Researcher: The target is bacterial small ribosomal subunit protein uS7, with this sequence: MPRKGPVPRREVLPDPIYNSRLASRFVNRLMYDGKKGVAEKIFYGALENLSEKTGEEPLRAFERALDNVKPQFEVKARRVGGATYQVPMEVRSDRQISLSIRWLITYARSRGEKGMVNKLAAEFLDAFNNRGGAVKKKEDTHRMAEANKAFAHYRW

The starting minibinder has this sequence: SSYRPMTPEQEALYREVYRNLREELEAQLREGYNPDFVRLHMGTIAGILAMAIFRGEMTAEEIRAAMRRRIRKARRALREEMARERRRRGLQ

This is the structural model for those sequences.
């Protein structure tokens, strides 16, 4: 394999339908085996379904769903002296987006609806209404971080 | 803002766990363990159990058993951490 130098960081190109970098990021993370066309069909089909059910513009409904999944706090594993600890941290904005996309896709895939378009649409609709697996993951993450934080600053 | 409220049963169990972990932390500090490691261990246990309580997939007795098991594991780690600290000081 030829050696490549460092690749400069580049902004993701906006998607062709909504001119949204966020939509492009989602499609890229949804993509399997480099099959972008399949991922696009799934994503845009799910957005149409979401829009129909919510009465909102597709991109706006998607953004609300994603915002409801963004975590503000998490724990990070740290290794100190041969033991592993969990340390509470604020989540940076770019990571909030990455985690929310990851969780929406992960929990959509675990759903029982028939076909990935329906799975993703149902997960988006649940997230839009502050429900579903991705939102539950965000809530679990916050509960863990807050409980941990109560002991990080304990004084005797 | 983004939290589902706990049920009264979940909240009561969480308060019980929190109280037990605070008492255990204080006992560990009285026994002379390193305060930073004590806080890290107890914080880790608190986070794990809070999530388990909130998920509602374990009974209260299972949560209590998990707490006792994790406290024992933490005390073993604290003894090893203290022994390593003593060896480092002895090499001065």

Modeller: Every structure and binding outcome discussed here is a computational prediction, not a measurement.

Researcher: The first trial is R22N, in the binder's first helix. Weaker or stronger?

Modeller: Much weaker, by prediction, so the starting design stays as the parent, the best design so far. Binder Arg22 hydrogen-bonds to target Tyr154 and lies against it. Asparagine may be too short to do the same, but the variant has no reliable pose to confirm that.

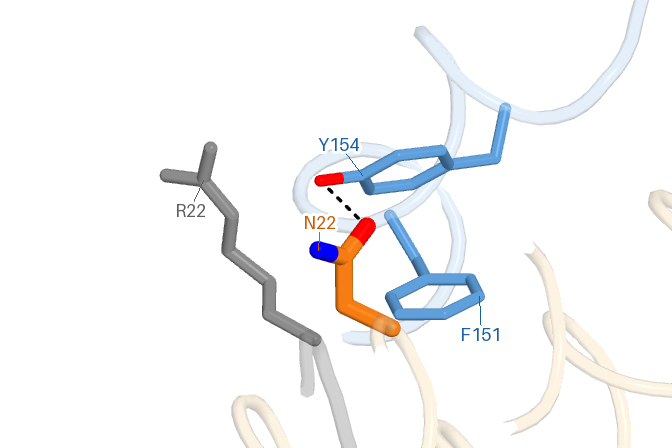
R22N beside target Phe151 and Tyr154, with the old side chain gray, the new one orange and target residues blue. Throughout, dashed lines are the polar contacts of just the one model drawn; only those that persist from model to model count as bonds in the text.

Researcher: Does M51E, in the second helix, retain, exceed or fall short of the parent's binding?

Modeller: It is predicted to fall short, and is dropped. Binder Met51 rests against target Asp140 and Met144. The variant cannot be placed with confidence, but a negative glutamate would plausibly repel the aspartate and be a poor partner for the nonpolar methionine.

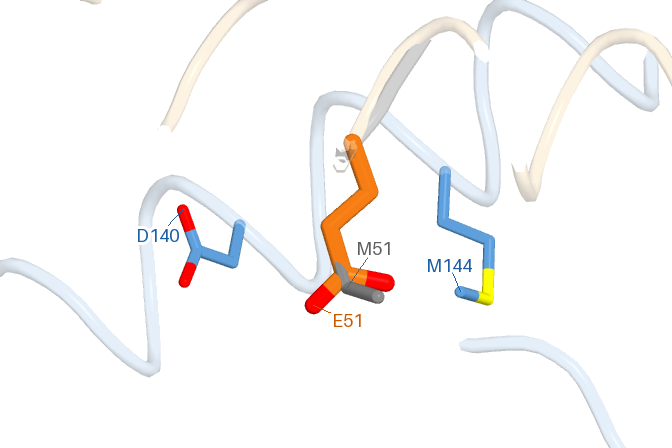
M51E laid onto the parent's pose, with target Asp140 and Met144.

Researcher: Would swapping the parent for the G43V variant improve our hit?

Modeller: No, the prediction is a large setback. The backbone of binder Gly43, in the second helix, hydrogen-bonds to target Asn148. No trustworthy pose emerges with valine. My inference is that the helix approaches too closely here to leave room for a branched side chain.

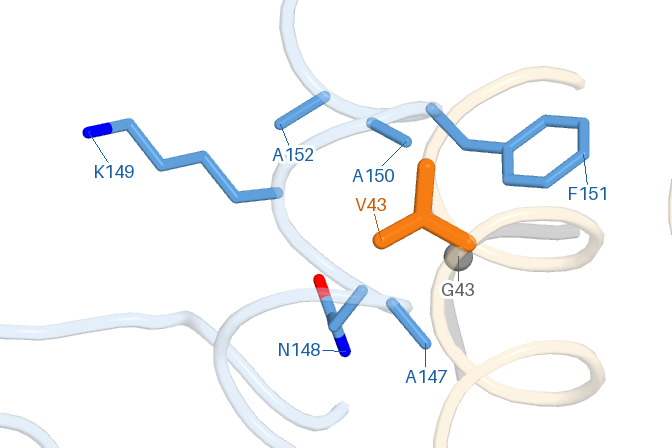
G43V laid onto the parent's pose, with target residues Ala147 through Ala152.

Researcher: Is Y18M, in the first helix, predicted to improve on the parent?

Modeller: Yes, a large improvement, and it becomes the new parent. Binder Tyr18 sits against target Phe151, while Met18 keeps that contact and also reaches target Ala147. A flexible, nonpolar chain probably fits this hydrophobic patch better than a rigid ring bearing a hydroxyl.

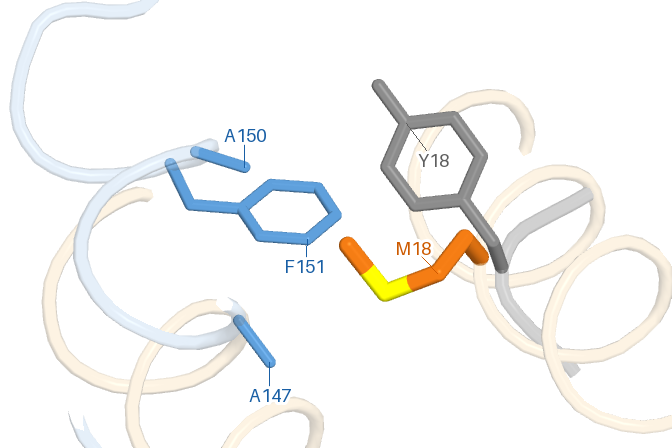
Y18M with target Ala147, Ala150 and Phe151.

Researcher: How does M51H change affinity for the target?

Modeller: It is expected to lower it sharply, so binder Met51 stays. Methionine contacts target Asp140 and Met144, whereas the histidine variant's placement is uncertain. A stiff, polar ring may be unable to settle against Met144 as an aliphatic chain does.

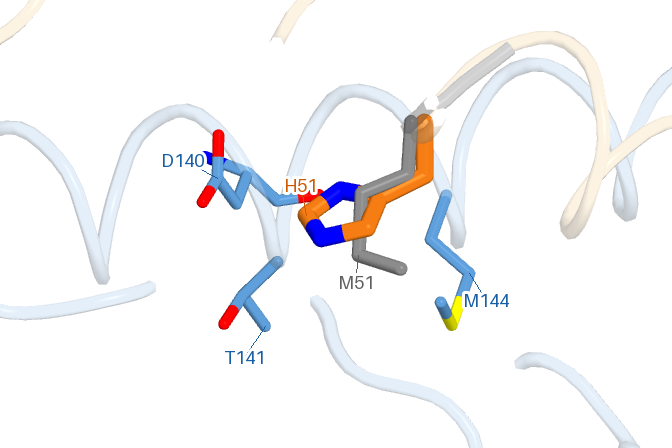
M51H laid onto the parent's pose, with target Asp140, Thr141 and Met144.

Researcher: Is the binder weaker or stronger with F37L, in the second helix?

Modeller: Neither, as modelled, and the parent stands. Binder Phe37 leans on target Val80, while Leu37 leans on target Tyr85. Both partners lie in the target's strands, and one hydrophobic contact seems to be traded for another of similar worth.

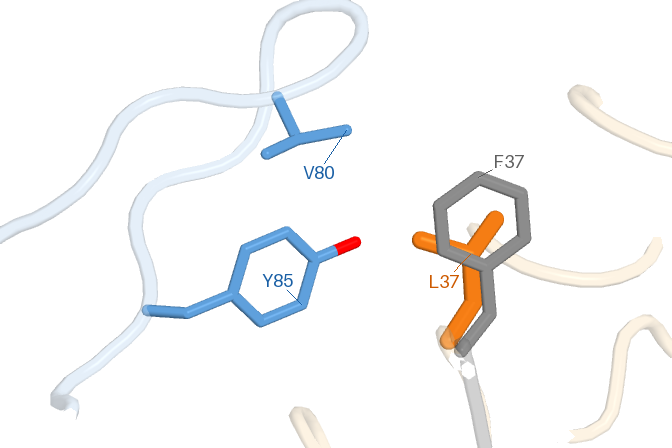
F37L with target Val80 and Tyr85.

Researcher: Does the M51L variant match, exceed or fall short of the parent's binding?

Modeller: It exceeds it in the predictions, so the parent now carries Y18M+M51L. Binder Leu51 touches target Asp140 and Met144 just as methionine does, and binder Arg55 stops packing against Asp140 but keeps its salt bridge there. These contacts don't explain the gain. Leucine may offer similar nonpolar surface with less flexibility to lose on binding.

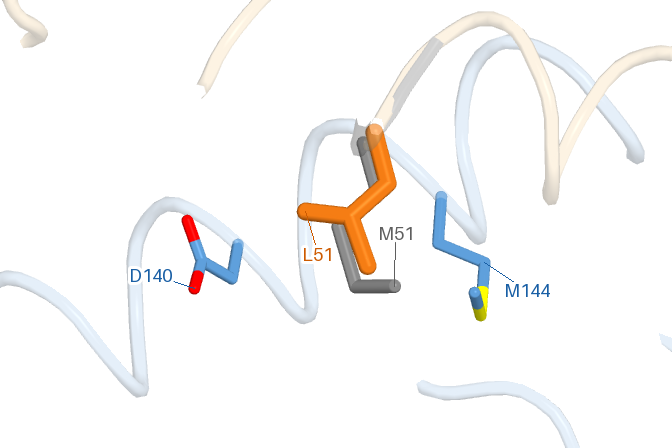
M51L with target Asp140 and Met144.

Researcher: Would Y3T, in the binder's N-terminal loop, give us a better hit?

Modeller: No, it is computed to be a lateral change and is not kept. Binder Tyr3 lies across target Glu139, His142 and Arg143, while Thr3 reaches only Arg143. The ring's broader coverage apparently adds little.

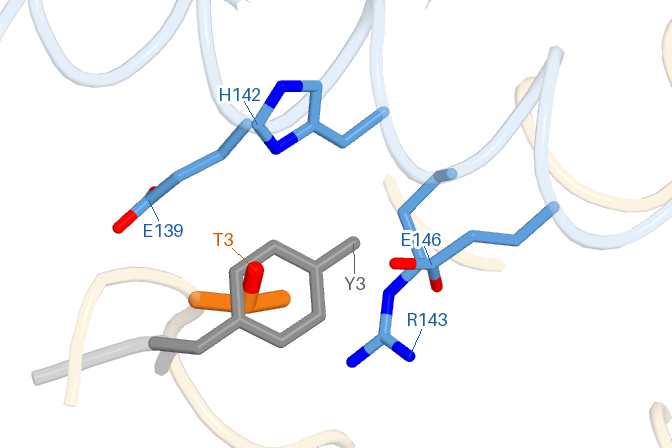
Y3T with target Glu139, His142, Arg143 and Glu146.

Researcher: With Leu51 now in the parent, is F37L predicted to be an improvement?

Modeller: No, roughly equal, so phenylalanine stays. In this parent, binder Phe37 contacts both Val80 and Tyr85 of the target, and Leu37 holds only Tyr85. That suggests the Val80 contact is dispensable.

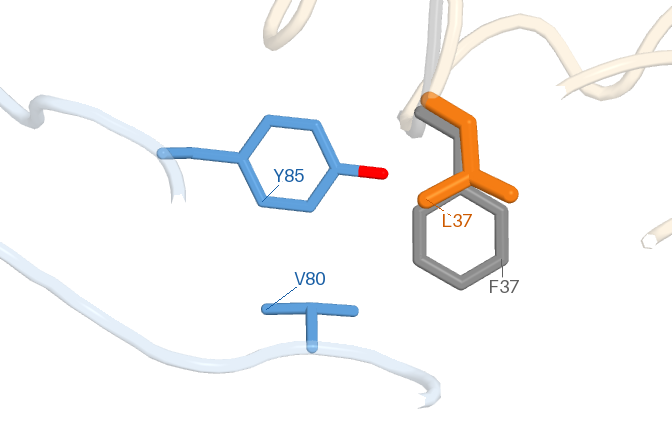
F37L in the Leu51 parent, with target Val80 and Tyr85.

Researcher: What does S2R do to affinity?

Modeller: The predictions suggest it leaves it unchanged, and the parent stays. Binder Ser2, in the N-terminal loop, only grazes target Asn130 and Glu139. Arg2 finds no lasting partner, so its added charge seems to go unused.

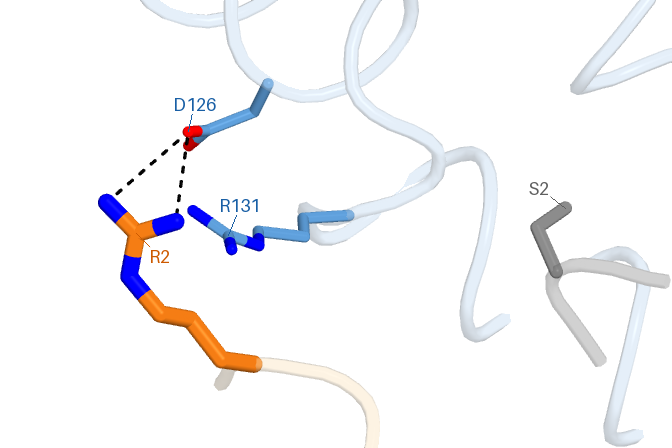
S2R with target Asp126 and Arg131, the old binder laid onto the new pose.

Researcher: Weaker or stronger: the binder with E81L, in the third helix?

Modeller: Neither, by prediction, so it is set aside. Binder Glu81 hydrogen-bonds to target Tyr85. Leucine cannot make that bond and merely brushes target Gly81 and Tyr85, while elsewhere binder Glu26 gains contact with target Trp156. Either the hydrogen bond is worth little or its loss is offset.

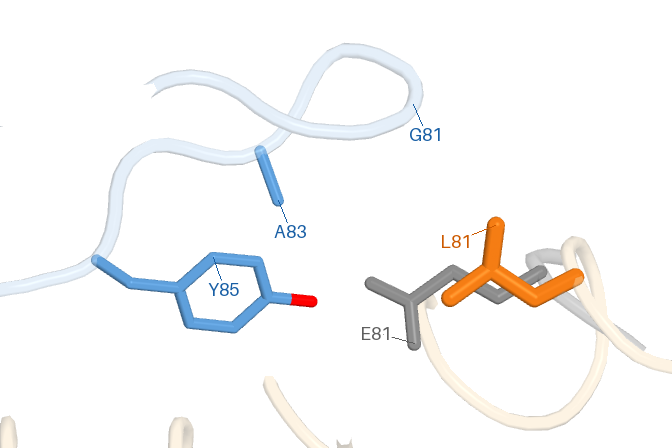
E81L with target Gly81, Ala83 and Tyr85.

Researcher: Does Y3R retain the parent's binding, exceed it or fall short?

Modeller: It retains it, as modelled, and is not adopted. Binder Arg3 keeps tyrosine's contact with target Arg143, gives up target Glu139 and His142, and forms a salt bridge with target Glu146. Binder Glu26 and Arg30 also pick up target Trp156. The new positive charge sits close to that of Arg143, however, so gains and penalties may cancel.

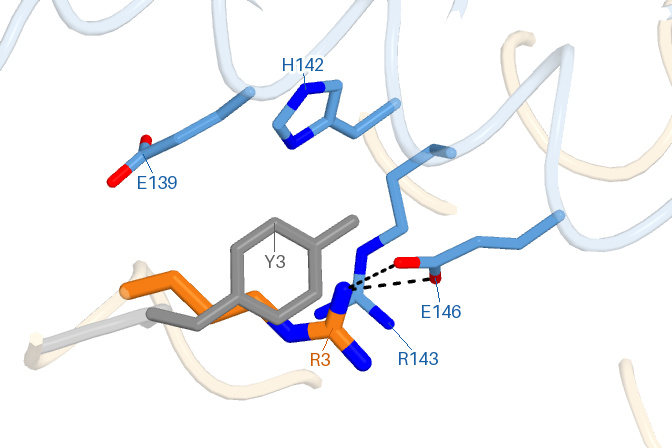
Y3R with target Glu139, His142, Arg143 and Glu146.

Researcher: Would replacing the parent with the N20V variant improve the hit?

Modeller: No, it is a sideways move in the predictions, and the parent stands. Neither asparagine nor valine at this position in the binder's first helix makes a persistent target contact, which probably explains the indifference. Binder Glu26 gains contact with target Trp156, to no evident benefit.

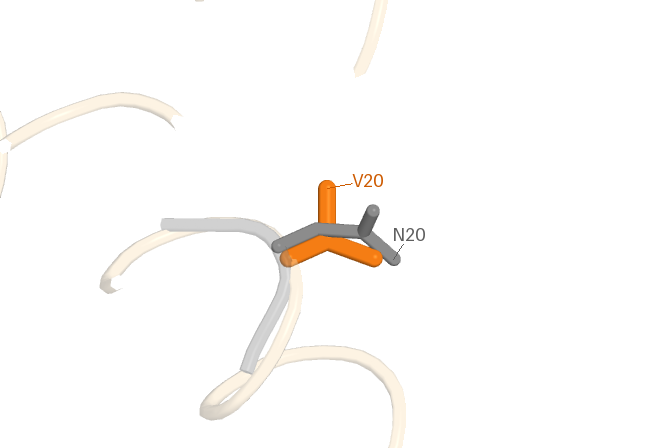
N20V, with no target residue close enough to be drawn.

Researcher: Is R55N, in the second helix, expected to improve on the parent?

Modeller: No, it is a predicted step backward, so arginine stays. Binder Arg55 forms a salt bridge with target Asp140. The shorter, neutral Asn55 hydrogen-bonds to target Lys136 instead, which apparently does not repay the loss of the charge pair.

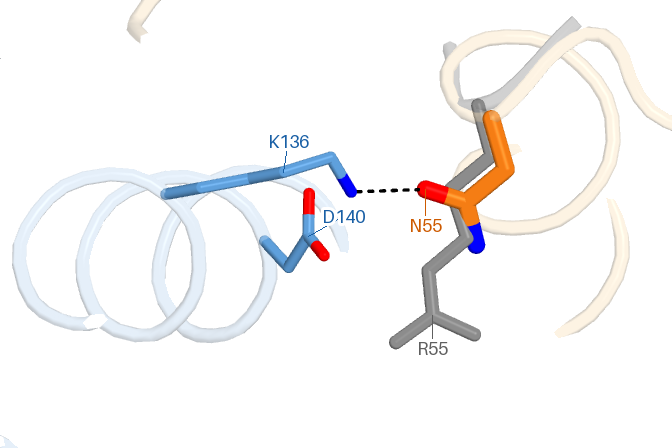
R55N with target Lys136 and Asp140.

Researcher: How does G47Y, in the same helix, affect affinity?

Modeller: It lowers predicted affinity greatly and is rejected. Binder Gly47 lightly touches target Met144, Ala147 and Asn148. Tyr47 presses against target Val75, Gln86 and Met144, but target Asp140 loses both its contact with binder Leu51 and its salt bridge with binder Arg55. The ring probably wedges that end of the helix away from the target.

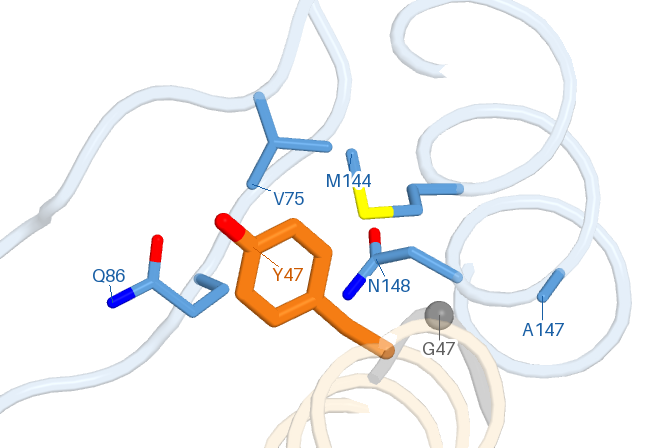
G47Y with target Val75, Gln86, Met144, Ala147 and Asn148.

Researcher: Does L40M make the binder weaker or stronger?

Modeller: Neither, as computed, so leucine stays. In the binder's second helix, Leu40 and Met40 each rest on target Tyr85. Either nonpolar chain seems to cover the ring adequately.

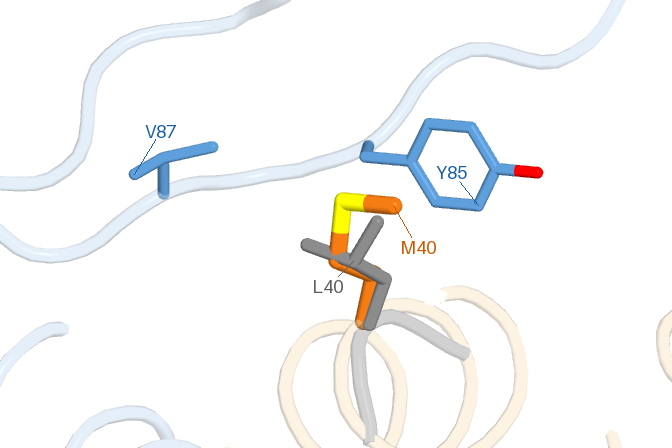
L40M with target Tyr85 and Val87.

Researcher: Does the G47W variant keep, exceed or fall short of the parent's binding?

Modeller: It is predicted to fall far short, and glycine stays. Binder Trp47 turns glycine's light touch on target Met144 and Asn148 into firm contact, and binder Leu40 gains target Val80. However, binder Thr44 loses both its packing against target Gln86 and its hydrogen bond to that residue's backbone. As with tyrosine, bulk here appears to disrupt neighbouring interactions.

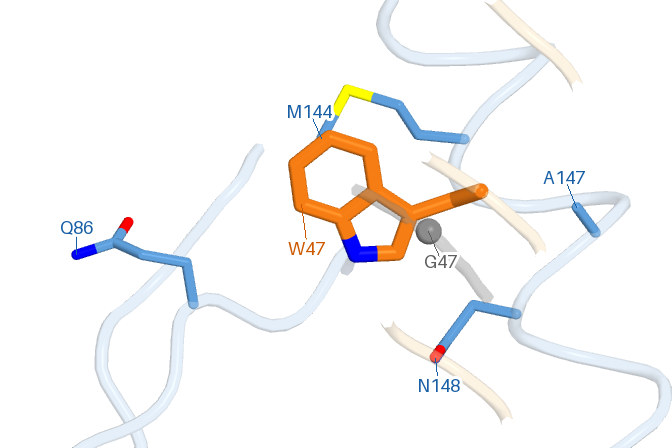
G47W with target Gln86, Met144, Ala147 and Asn148.

Researcher: Would taking L21M, in the first helix, improve our hit?

Modeller: No, the modelled change is lateral, and it is not kept. Binder Leu21 and Met21 both lie against target Phe151. Elsewhere, binder Glu26 and Arg30 gain contact with target Trp156, while binder Arg4 comes near the like charge of target Lys136. The preserved hydrophobic contact is probably what counts.

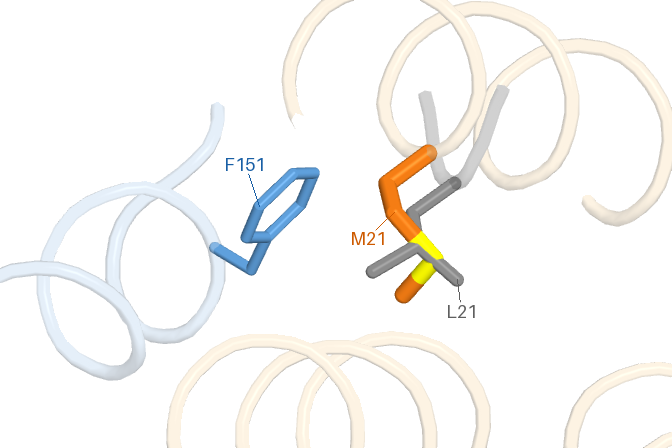
L21M with target Phe151.

Researcher: Which design is best overall?

Modeller: The one carrying Y18M+M51L, which is predicted to bind far better than the start and has a confidently modelled interface. Its sequence is: SSYRPMTPEQEALYREVMRNLREELEAQLREGYNPDFVRLHMGTIAGILALAIFRGEMTAEEIRAAMRRRIRKARRALREEMARERRRRGLQ

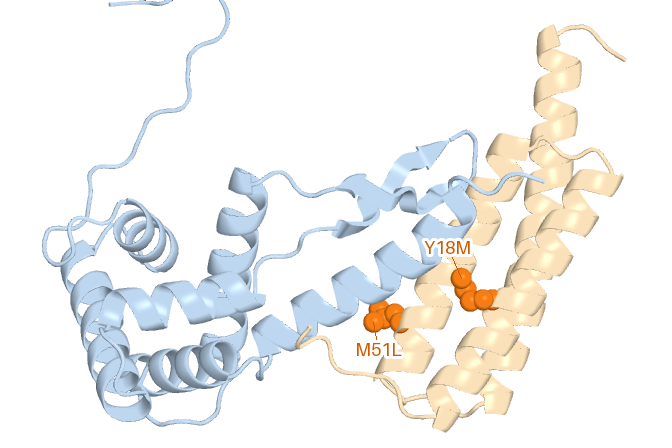
The whole final complex, with the target pale blue, the binder pale orange and the side chains from Y18M+M51L as orange spheres.

Researcher: What does this target want from a binder?

Modeller: The predictions favor nonpolar side chains along the target's helical surface at Met144, Ala147 and Phe151. On the binder, that means methionine over tyrosine at 18, leucine over methionine at 51, and either leucine or methionine at 21. Against target Tyr85, phenylalanine or leucine serves at binder position 37, and leucine or methionine at 40.

On either side of that core, they favor keeping binder Arg22 against target Tyr154 and binder Arg55 paired with target Asp140. Binder positions 2, 3, 20 and 81 tolerate the substitutions tried but gain nothing from them.

They disfavor asparagine in place of either of those arginines, glutamate or histidine at 51, and bulk at 43 or 47. Glycine is favored at both of these positions, probably because it lets the binder's second helix lie close against the target.